How does a small helical protein hold on to a surface made largely of loops, where positively charged side chains sit among a few exposed nonpolar ones? That was the problem posed by this site on a cell wall-associated NlpC family hydrolase from Nonomuraea, here paired with an 81-residue minibinder. Every structure and binding verdict below came from computation, not experiment.

Target sequence: MTRKRPALAAVLLFCCMGSGYESVNAGERALNAALEMRGVPYSWGGGGANGPSFGIGRGATTVGFDCSGLTQYAWARAGVRIKRTARGQWRNGWPVPEGQVRPGDLVFYDSNPVSPGPEHVGIAVDGERIVHASSTGGFVTFAPLVRRGYMGAVRPAETAPTTSEAATG

Starting binder: FDEDFEEAVRLYEANDEAGLKEFLKEKFPNFRLEGSIDARDPQMLKKAIIFYLLALVNDSDPENKEEYREEIELLKALLAA

The predicted pose of the binder on its target:
Amino acid sequence: MTRKRPALAAVLLFCCMGSGYESVNAGERALNAALEMRGVPYSWGGGGANGPSFGIGRGATTVGFDCSGLTQYAWARAGVRIKRTARGQWRNGWPVPEGQVRPGDLVFYDSNPVSPGPEHVGIAVDGERIVHASSTGGFVTFAPLVRRGYMGAVRPAETAPTTSEAATG
Amino acid sequence: FDEDFEEAVRLYEANDEAGLKEFLKEKFPNFRLEGSIDARDPQMLKKAIIFYLLALVNDSDPENKEEYREEIELLKALLAA
Repeated sequence: MTRKRPALAAVLLFCCMGSGYESVNAGERALNAALEMRGVPYSWGGGGANGPSFGIGRGATTVGFDCSGLTQYAWARAGVRIKRTARGQWRNGWPVPEGQVRPGDLVFYDSNPVSPGPEHVGIAVDGERIVHASSTGGFVTFAPLVRRGYMGAVRPAETAPTTSEAATG
Repeated sequence: FDEDFEEAVRLYEANDEAGLKEFLKEKFPNFRLEGSIDARDPQMLKKAIIFYLLALVNDSDPENKEEYREEIELLKALLAA
């Protein structure tokens, strides 16, 4: 009987949203979408703009997200298309200086300086935490924002997105 | 591994995506890219290429697929250097 009331919280949320334009921030919408996915399994090569999916290779039997699949999903729910790979997401967003990270910003990690790009990405909850699809055997969960391999952050929606030739100069 | 890698690249370069998908399914059914990609290690570059070939043949989104082709071409260029 107690299970018949899950929608009450959603109704209250709609009422609150009607009073403040700041609640429509694309980064906050992306973060909220990622937070709704907590507990969804990590799946290597899984997920994307349309939600969780079977992965590839070792992820072929698990419905879920890899790190950049979760971020692509989250930003798609905010109406913004970002690249599918962590490296593509890193190269196609606006850099966010350390200390200026906001909810929804993409935070990147790479513990190997000779690799061609980032190995992991999460979505900033605030200046202290991310939500991410962690690794094989894990699930979408929280982690510290500042940790081993911190590479930097980018913001997909702060500027008007364009082709790969976006104004960087 | 090197023989299977060369065949996968040949199928990719021939634009035979269906053949590539079947070949990868047969030869790399549980493929796992372990460790960081070291651009100075030819075997790591080859494994990274296999990863993106798997992504290419298993994703239906045209923009994602183009992104994977771009990554594959970058890795091929690094391997040739």

In the starting model, a binder loop ran past target W44, R58, N112, V114 and P116, while helix 4 lay along the target's basic stretch from R81 to R87. Each round altered the running best, initially this starting design.

Round 1 made two replacements in helix 4, E67Q and E71Y. Binder E67 had hydrogen-bonded to target T85 and the backbone of R84 and T85, while E71 formed a salt bridge with target R87. The double substitution sharply reduced predicted affinity and was dropped. The variant had no reliable placement on the target. Removing two acids beside a basic patch may have hurt, as may the tyrosine's bulk, but the effects could not be separated.

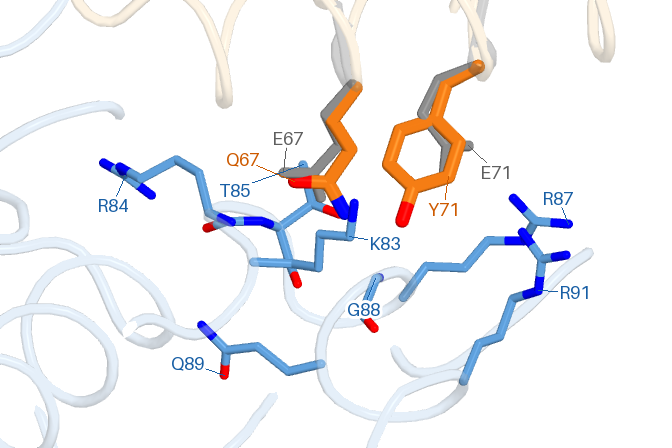
E67Q and E71Y laid onto the earlier pose near target K83, R84, T85 and R87, with old side chains gray, new ones orange and target residues blue. The close-ups each come from a single predicted structure, whose polar contacts are dashed; only those that persist from model to model count as bonds in the text.

Round 2 tried D61W, at a binder loop aspartate that formed a salt bridge with target R81. Against the running best, predicted binding was far weaker. No convincing complex emerged, plausibly because tryptophan removed the charge pair and added a large ring.

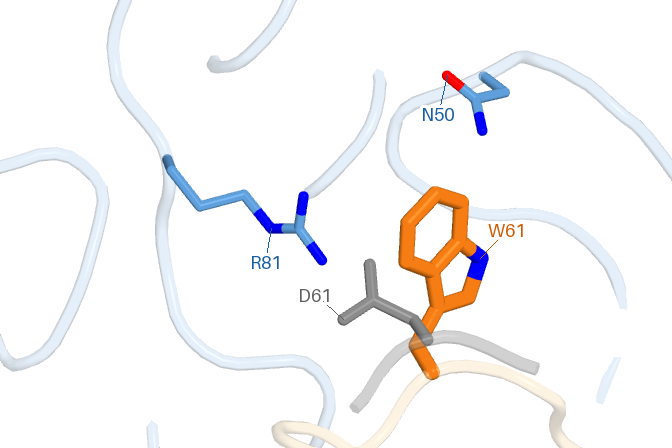
D61W beside target N50 and R81.

Round 3 brought N30Y to a binder loop position that only grazed target G57. Incorporating it left expected affinity about the same, so N30 stayed. The tyrosine merely brushed target G57 and R58, probably too peripheral to bury useful surface.

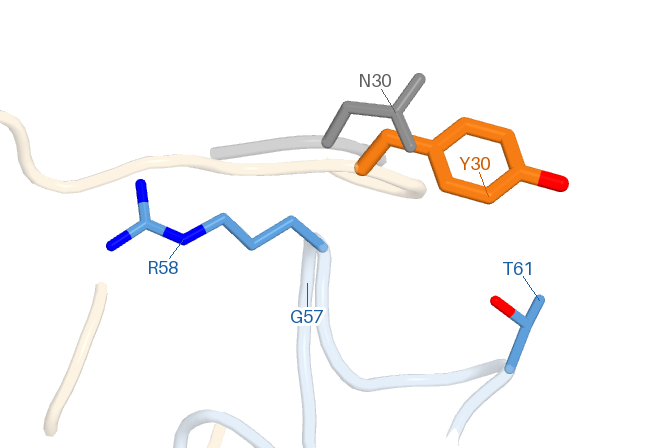
N30Y near target G57, R58 and T61.

Round 4 tested Y52H in helix 3, where the tyrosine had made glancing contact with target T85. Following the replacement, the modelled complex was about equally stable, and Y52 remained. Histidine found no lasting partner, which suggested that the original contact was worth little.

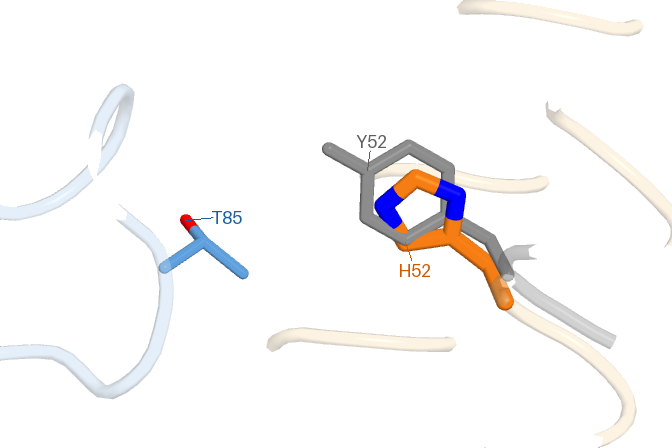
Y52H with target T85.

Round 5 returned to binder D61 and its salt bridge to target R81, this time with D61Y. In silico, the replacement lowered affinity, and it was set aside. The penalty was smaller than with tryptophan, but the binding geometry was again uncertain. Both aromatics lacked the negative charge, making its loss a likely common cause.

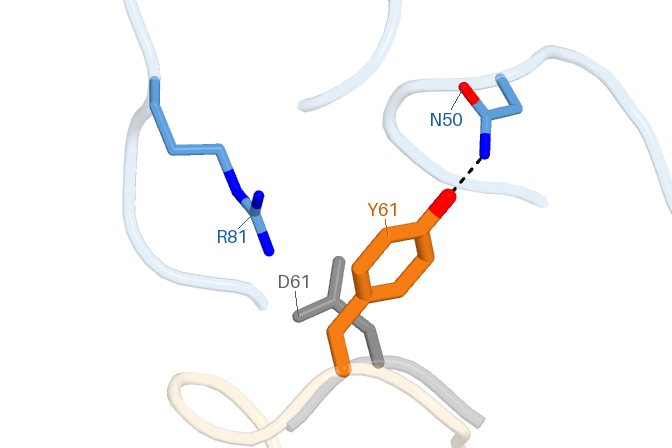
D61Y beside target N50 and R81.

Round 6 tried Y52L, removing the same light touch on target T85. The substitution was essentially neutral for predicted affinity and was not kept. Leucine made no consistent contact, and a new hydrogen bond elsewhere, from the binder's I37 backbone to target N112, brought no evident benefit.

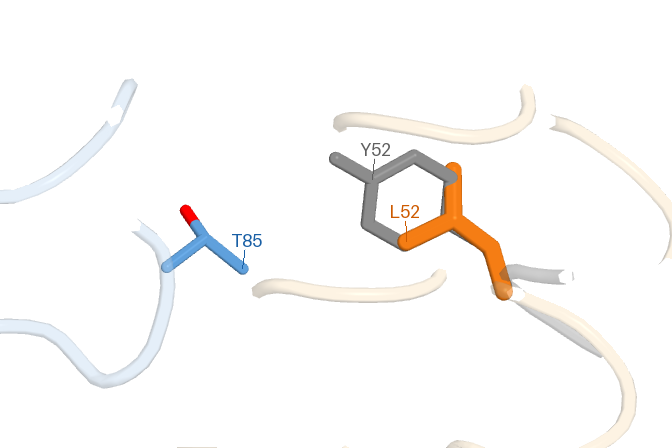
Y52L with target T85.

Round 7 introduced L75Y in helix 4, where the leucine had no regular contact with the target. Compared with the running best, predicted binding was stronger, and the replacement was carried forward. The tyrosine rested against target P116, a pairing that makes sense because aromatic faces stack well on proline rings. Binder L78 also reached P116, L74 met target R87, and the I37 backbone bonded to target N112. The larger side chain may have helped seat this whole region.

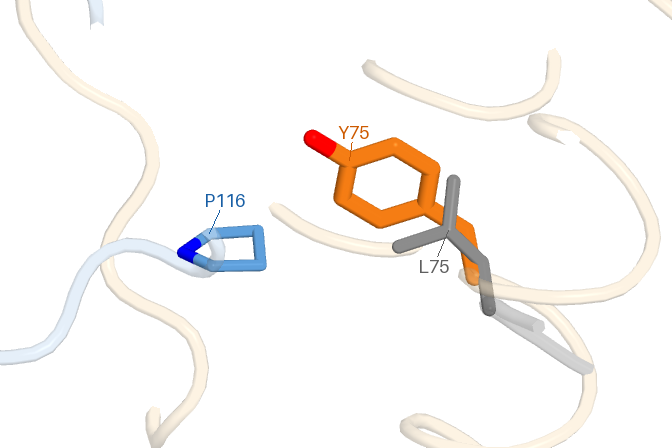
L75Y next to target P116.

Round 8 combined I37F and D38P in the binder loop. The I37 backbone had bonded to target N112, and D38 had leaned on target V114. Incorporating the pair reduced expected affinity, so both were discarded. Neither new residue held a contact. Although binder E71 gained packing against target R87, S36 lost its packing on N112, and A39 lost a backbone hydrogen bond to V114. Proline's restricted geometry could have reshaped the loop, though phenylalanine may have contributed.

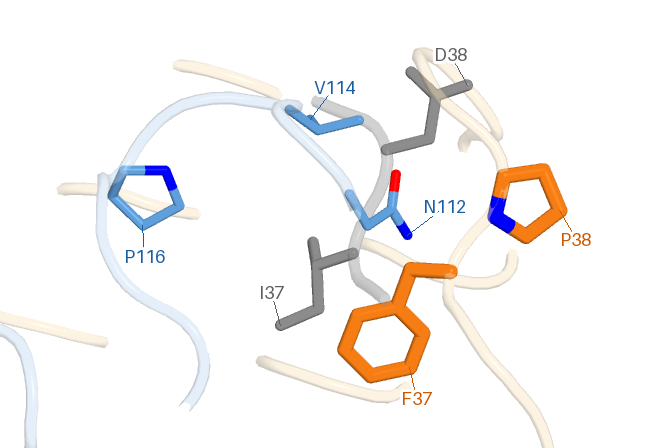
I37F and D38P near target N112, V114 and P116.

Round 9 paired Y68R with Y75F. These helix 4 tyrosines had lain against target R84 and P116, respectively. Following the replacements, the complex was predicted to be much less stable, and both tyrosines stayed. No dependable arrangement was found. Placing an arginine beside target R84 was a plausible source of repulsion, but the loss of the Y75 hydroxyl was not tested separately.

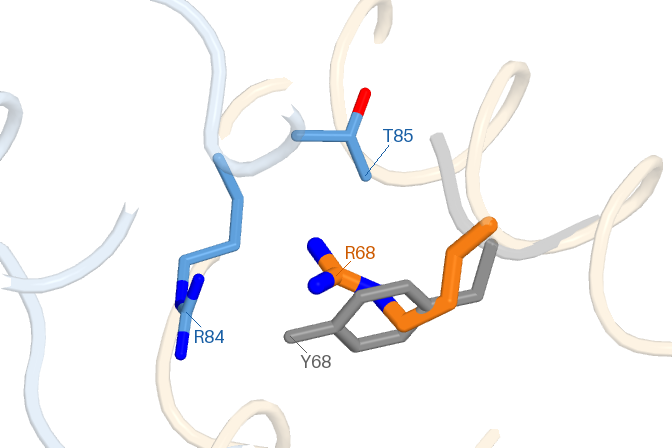
Y68R beside target R84 and T85.

Round 10 combined R32S in the loop with E67N in helix 4. Binder R32 had pressed against the like-charged target R58, while E67 lay along target K83 to T85, hydrogen-bonding to R84 and T85. In silico, the pair raised affinity greatly and became part of the running best. S32 only skimmed target W44 and R58, and N67 kept the glutamate's hydrogen bonds. Binder E70 gained a salt bridge with target K83, and E71 gained packing and a hydrogen bond with T85. Relief of repulsion and a closer fit around the shorter asparagine were both plausible, so neither replacement could claim the gain alone.

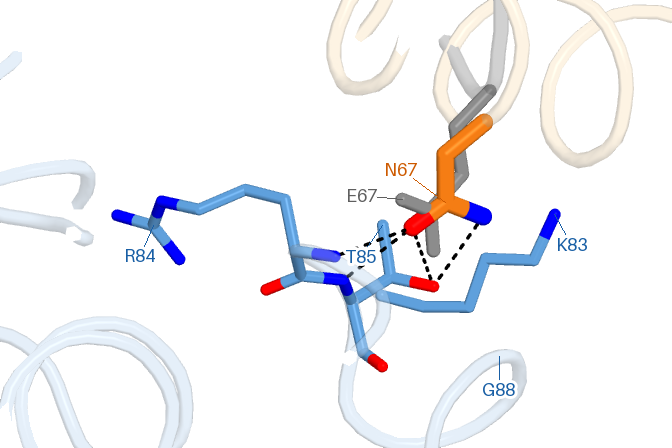
E67N among target K83, R84, T85 and G88.

Round 11 tried N67Y, at the asparagine that touched target K83 and hydrogen-bonded to R84 and T85. The substitution cut predicted affinity severely and was rejected. The binder no longer docked in a trustworthy way. A tyrosine ring was probably too large to reproduce polar contacts so close to the target's backbone.

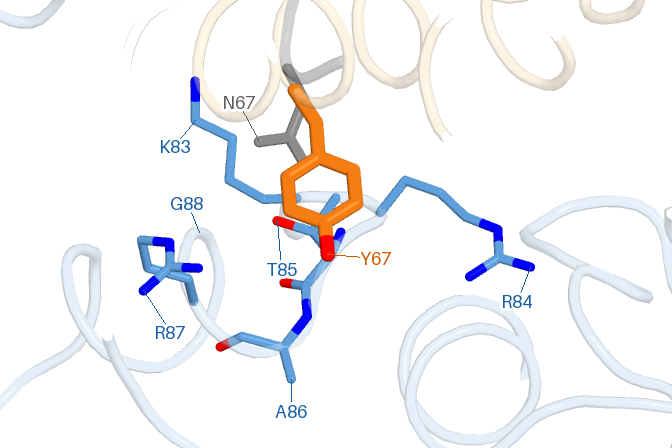
N67Y laid onto the earlier pose, with target residues K83 through G88.

Round 12 made the replacement S32Q, where the serine had been just within reach of target W44 and R58. Versus the running best, predicted binding was equivalent, and S32 remained. Glutamine lay against R58 much as arginine once had. With two neutral residues performing alike, that extra contact appeared to matter little.

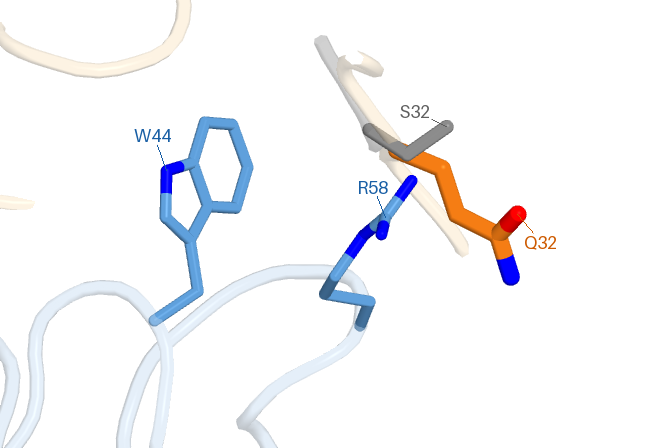
S32Q near target W44 and R58.

Round 13 tested L33A. This binder loop leucine had sat against target W44, with its backbone hydrogen-bonded to target R58. Incorporating alanine boosted expected affinity, giving a new running best. A33 still touched W44, but its backbone no longer bonded to R58, so the contacts did not explain the gain. Perhaps the smaller side chain let the loop settle more comfortably.

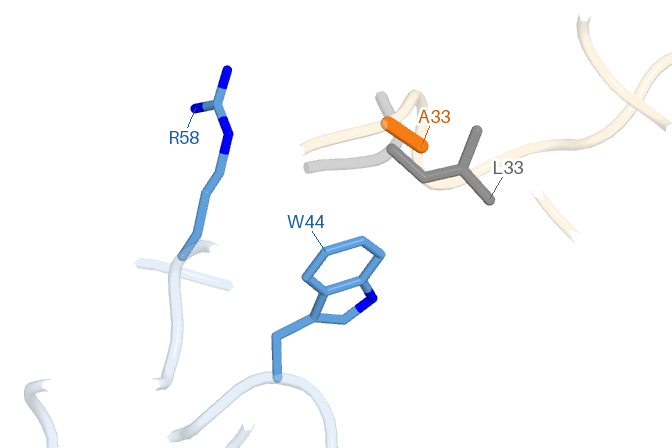
L33A near target W44 and R58.

Round 14 joined I37Y with N67E. Binder I37 had touched target P116 and bonded through its backbone to N112, while N67 held target K83 to T85. Following these replacements, the modelled complex was far less stable, and neither was kept. Y37 retained the backbone bond but left P116, and binder S36, A39 and R40 lost contacts with target N112 and V114. E67 preserved the local hydrogen bonds, and binder E63 and L74 gained some packing. The losses pointed toward a disturbed loop, though the restored glutamate could also have carried a cost.

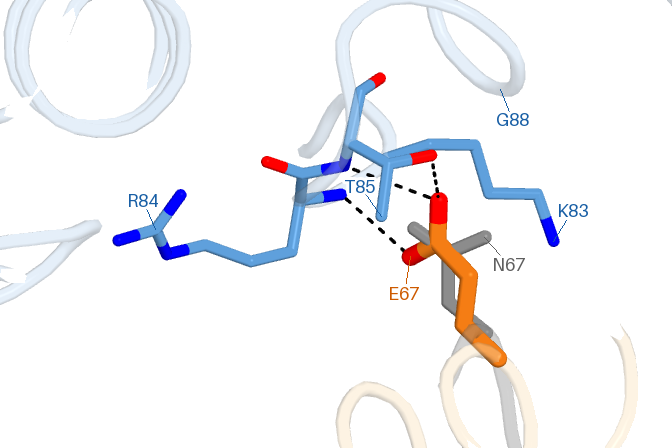
N67E among target K83, R84, T85 and G88.

Round 15 applied Y68D to the helix 4 ring that covered target R84 and T85. In silico, affinity fell steeply, so Y68 stayed. Aspartate scarcely reached T85, and binder E70 lost its salt bridge to target K83. Even beside a basic patch, a negative charge apparently could not make up for the ring's broad contact.

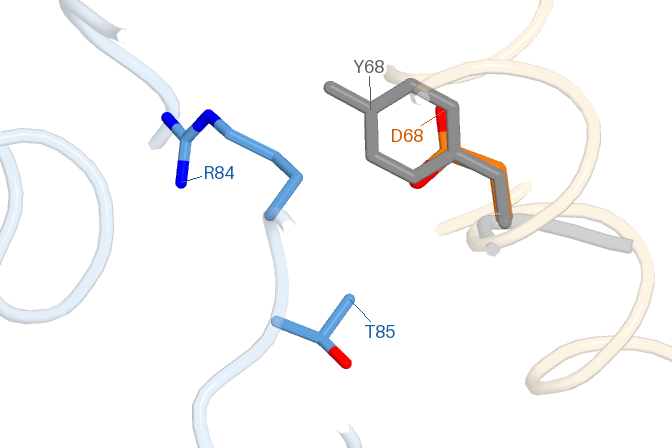
Y68D beside target R84 and T85.

Round 16 combined E63Y and L74I in helix 4, where E63 had formed a salt bridge with target R81 and L74 had touched target R87. The double substitution was about neutral for predicted affinity and was not adopted. Y63 spread across target R81, I82 and K83, I74 still met R87, and binder A39 picked up target P116. New packing may have offset the lost charge pair.

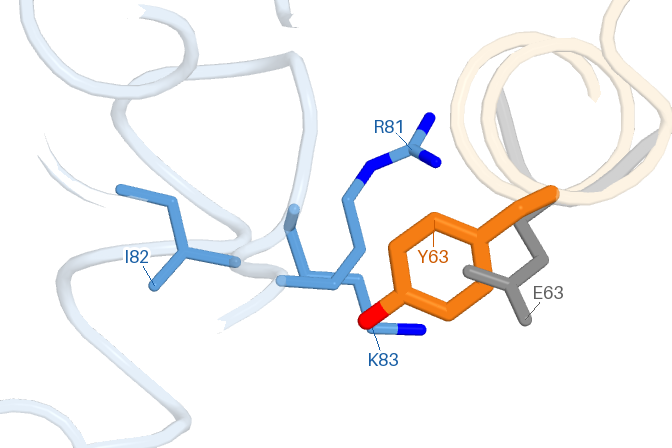
E63Y alongside target R81, I82 and K83.

The overall best was the design from round 13, carrying R32S, L33A, E67N and L75Y. It had a confidently modelled interface and was predicted to bind far better than the start.

Final binder: FDEDFEEAVRLYEANDEAGLKEFLKEKFPNFSAEGSIDARDPQMLKKAIIFYLLALVNDSDPENKENYREEIELYKALLAA

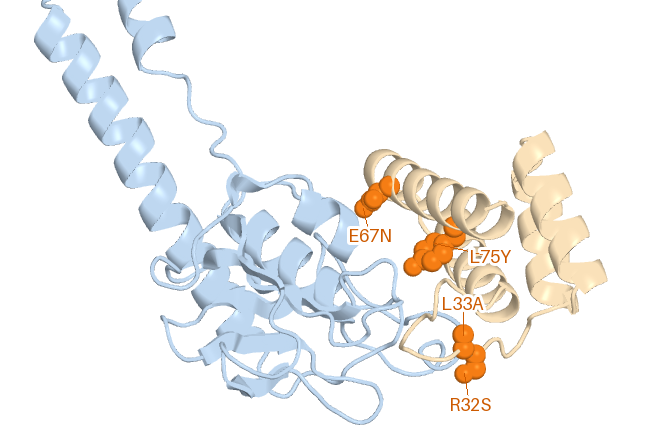
The final complex, with the target pale blue, the binder pale orange and side chains that differ from the start as orange spheres.

Along the target's basic stretch, the predictions favored a mix of charge, hydrogen bonding and packing. Binder acids D61, E70 and E71 paired with target R81, K83 and R87, while the acid at 63 seemed negotiable. A compact polar residue at 67 suited the exposed target backbone, and tyrosines at 68 and 75 covered target R84 and P116. Aromatics at 61 or 67 and charged residues at 68 appeared only in designs that fared worse.

Around target W44, the favored design used binder F31 and F51, a small alanine at 33, and a neutral residue at 32 facing target R58. It also kept I37 and D38, in a loop whose backbone bonded to target N112 and V114. Variants with an aromatic at 37, including one with proline at 38, loosened that loop in the models, whereas positions 30 and 52 tolerated the replacements tried.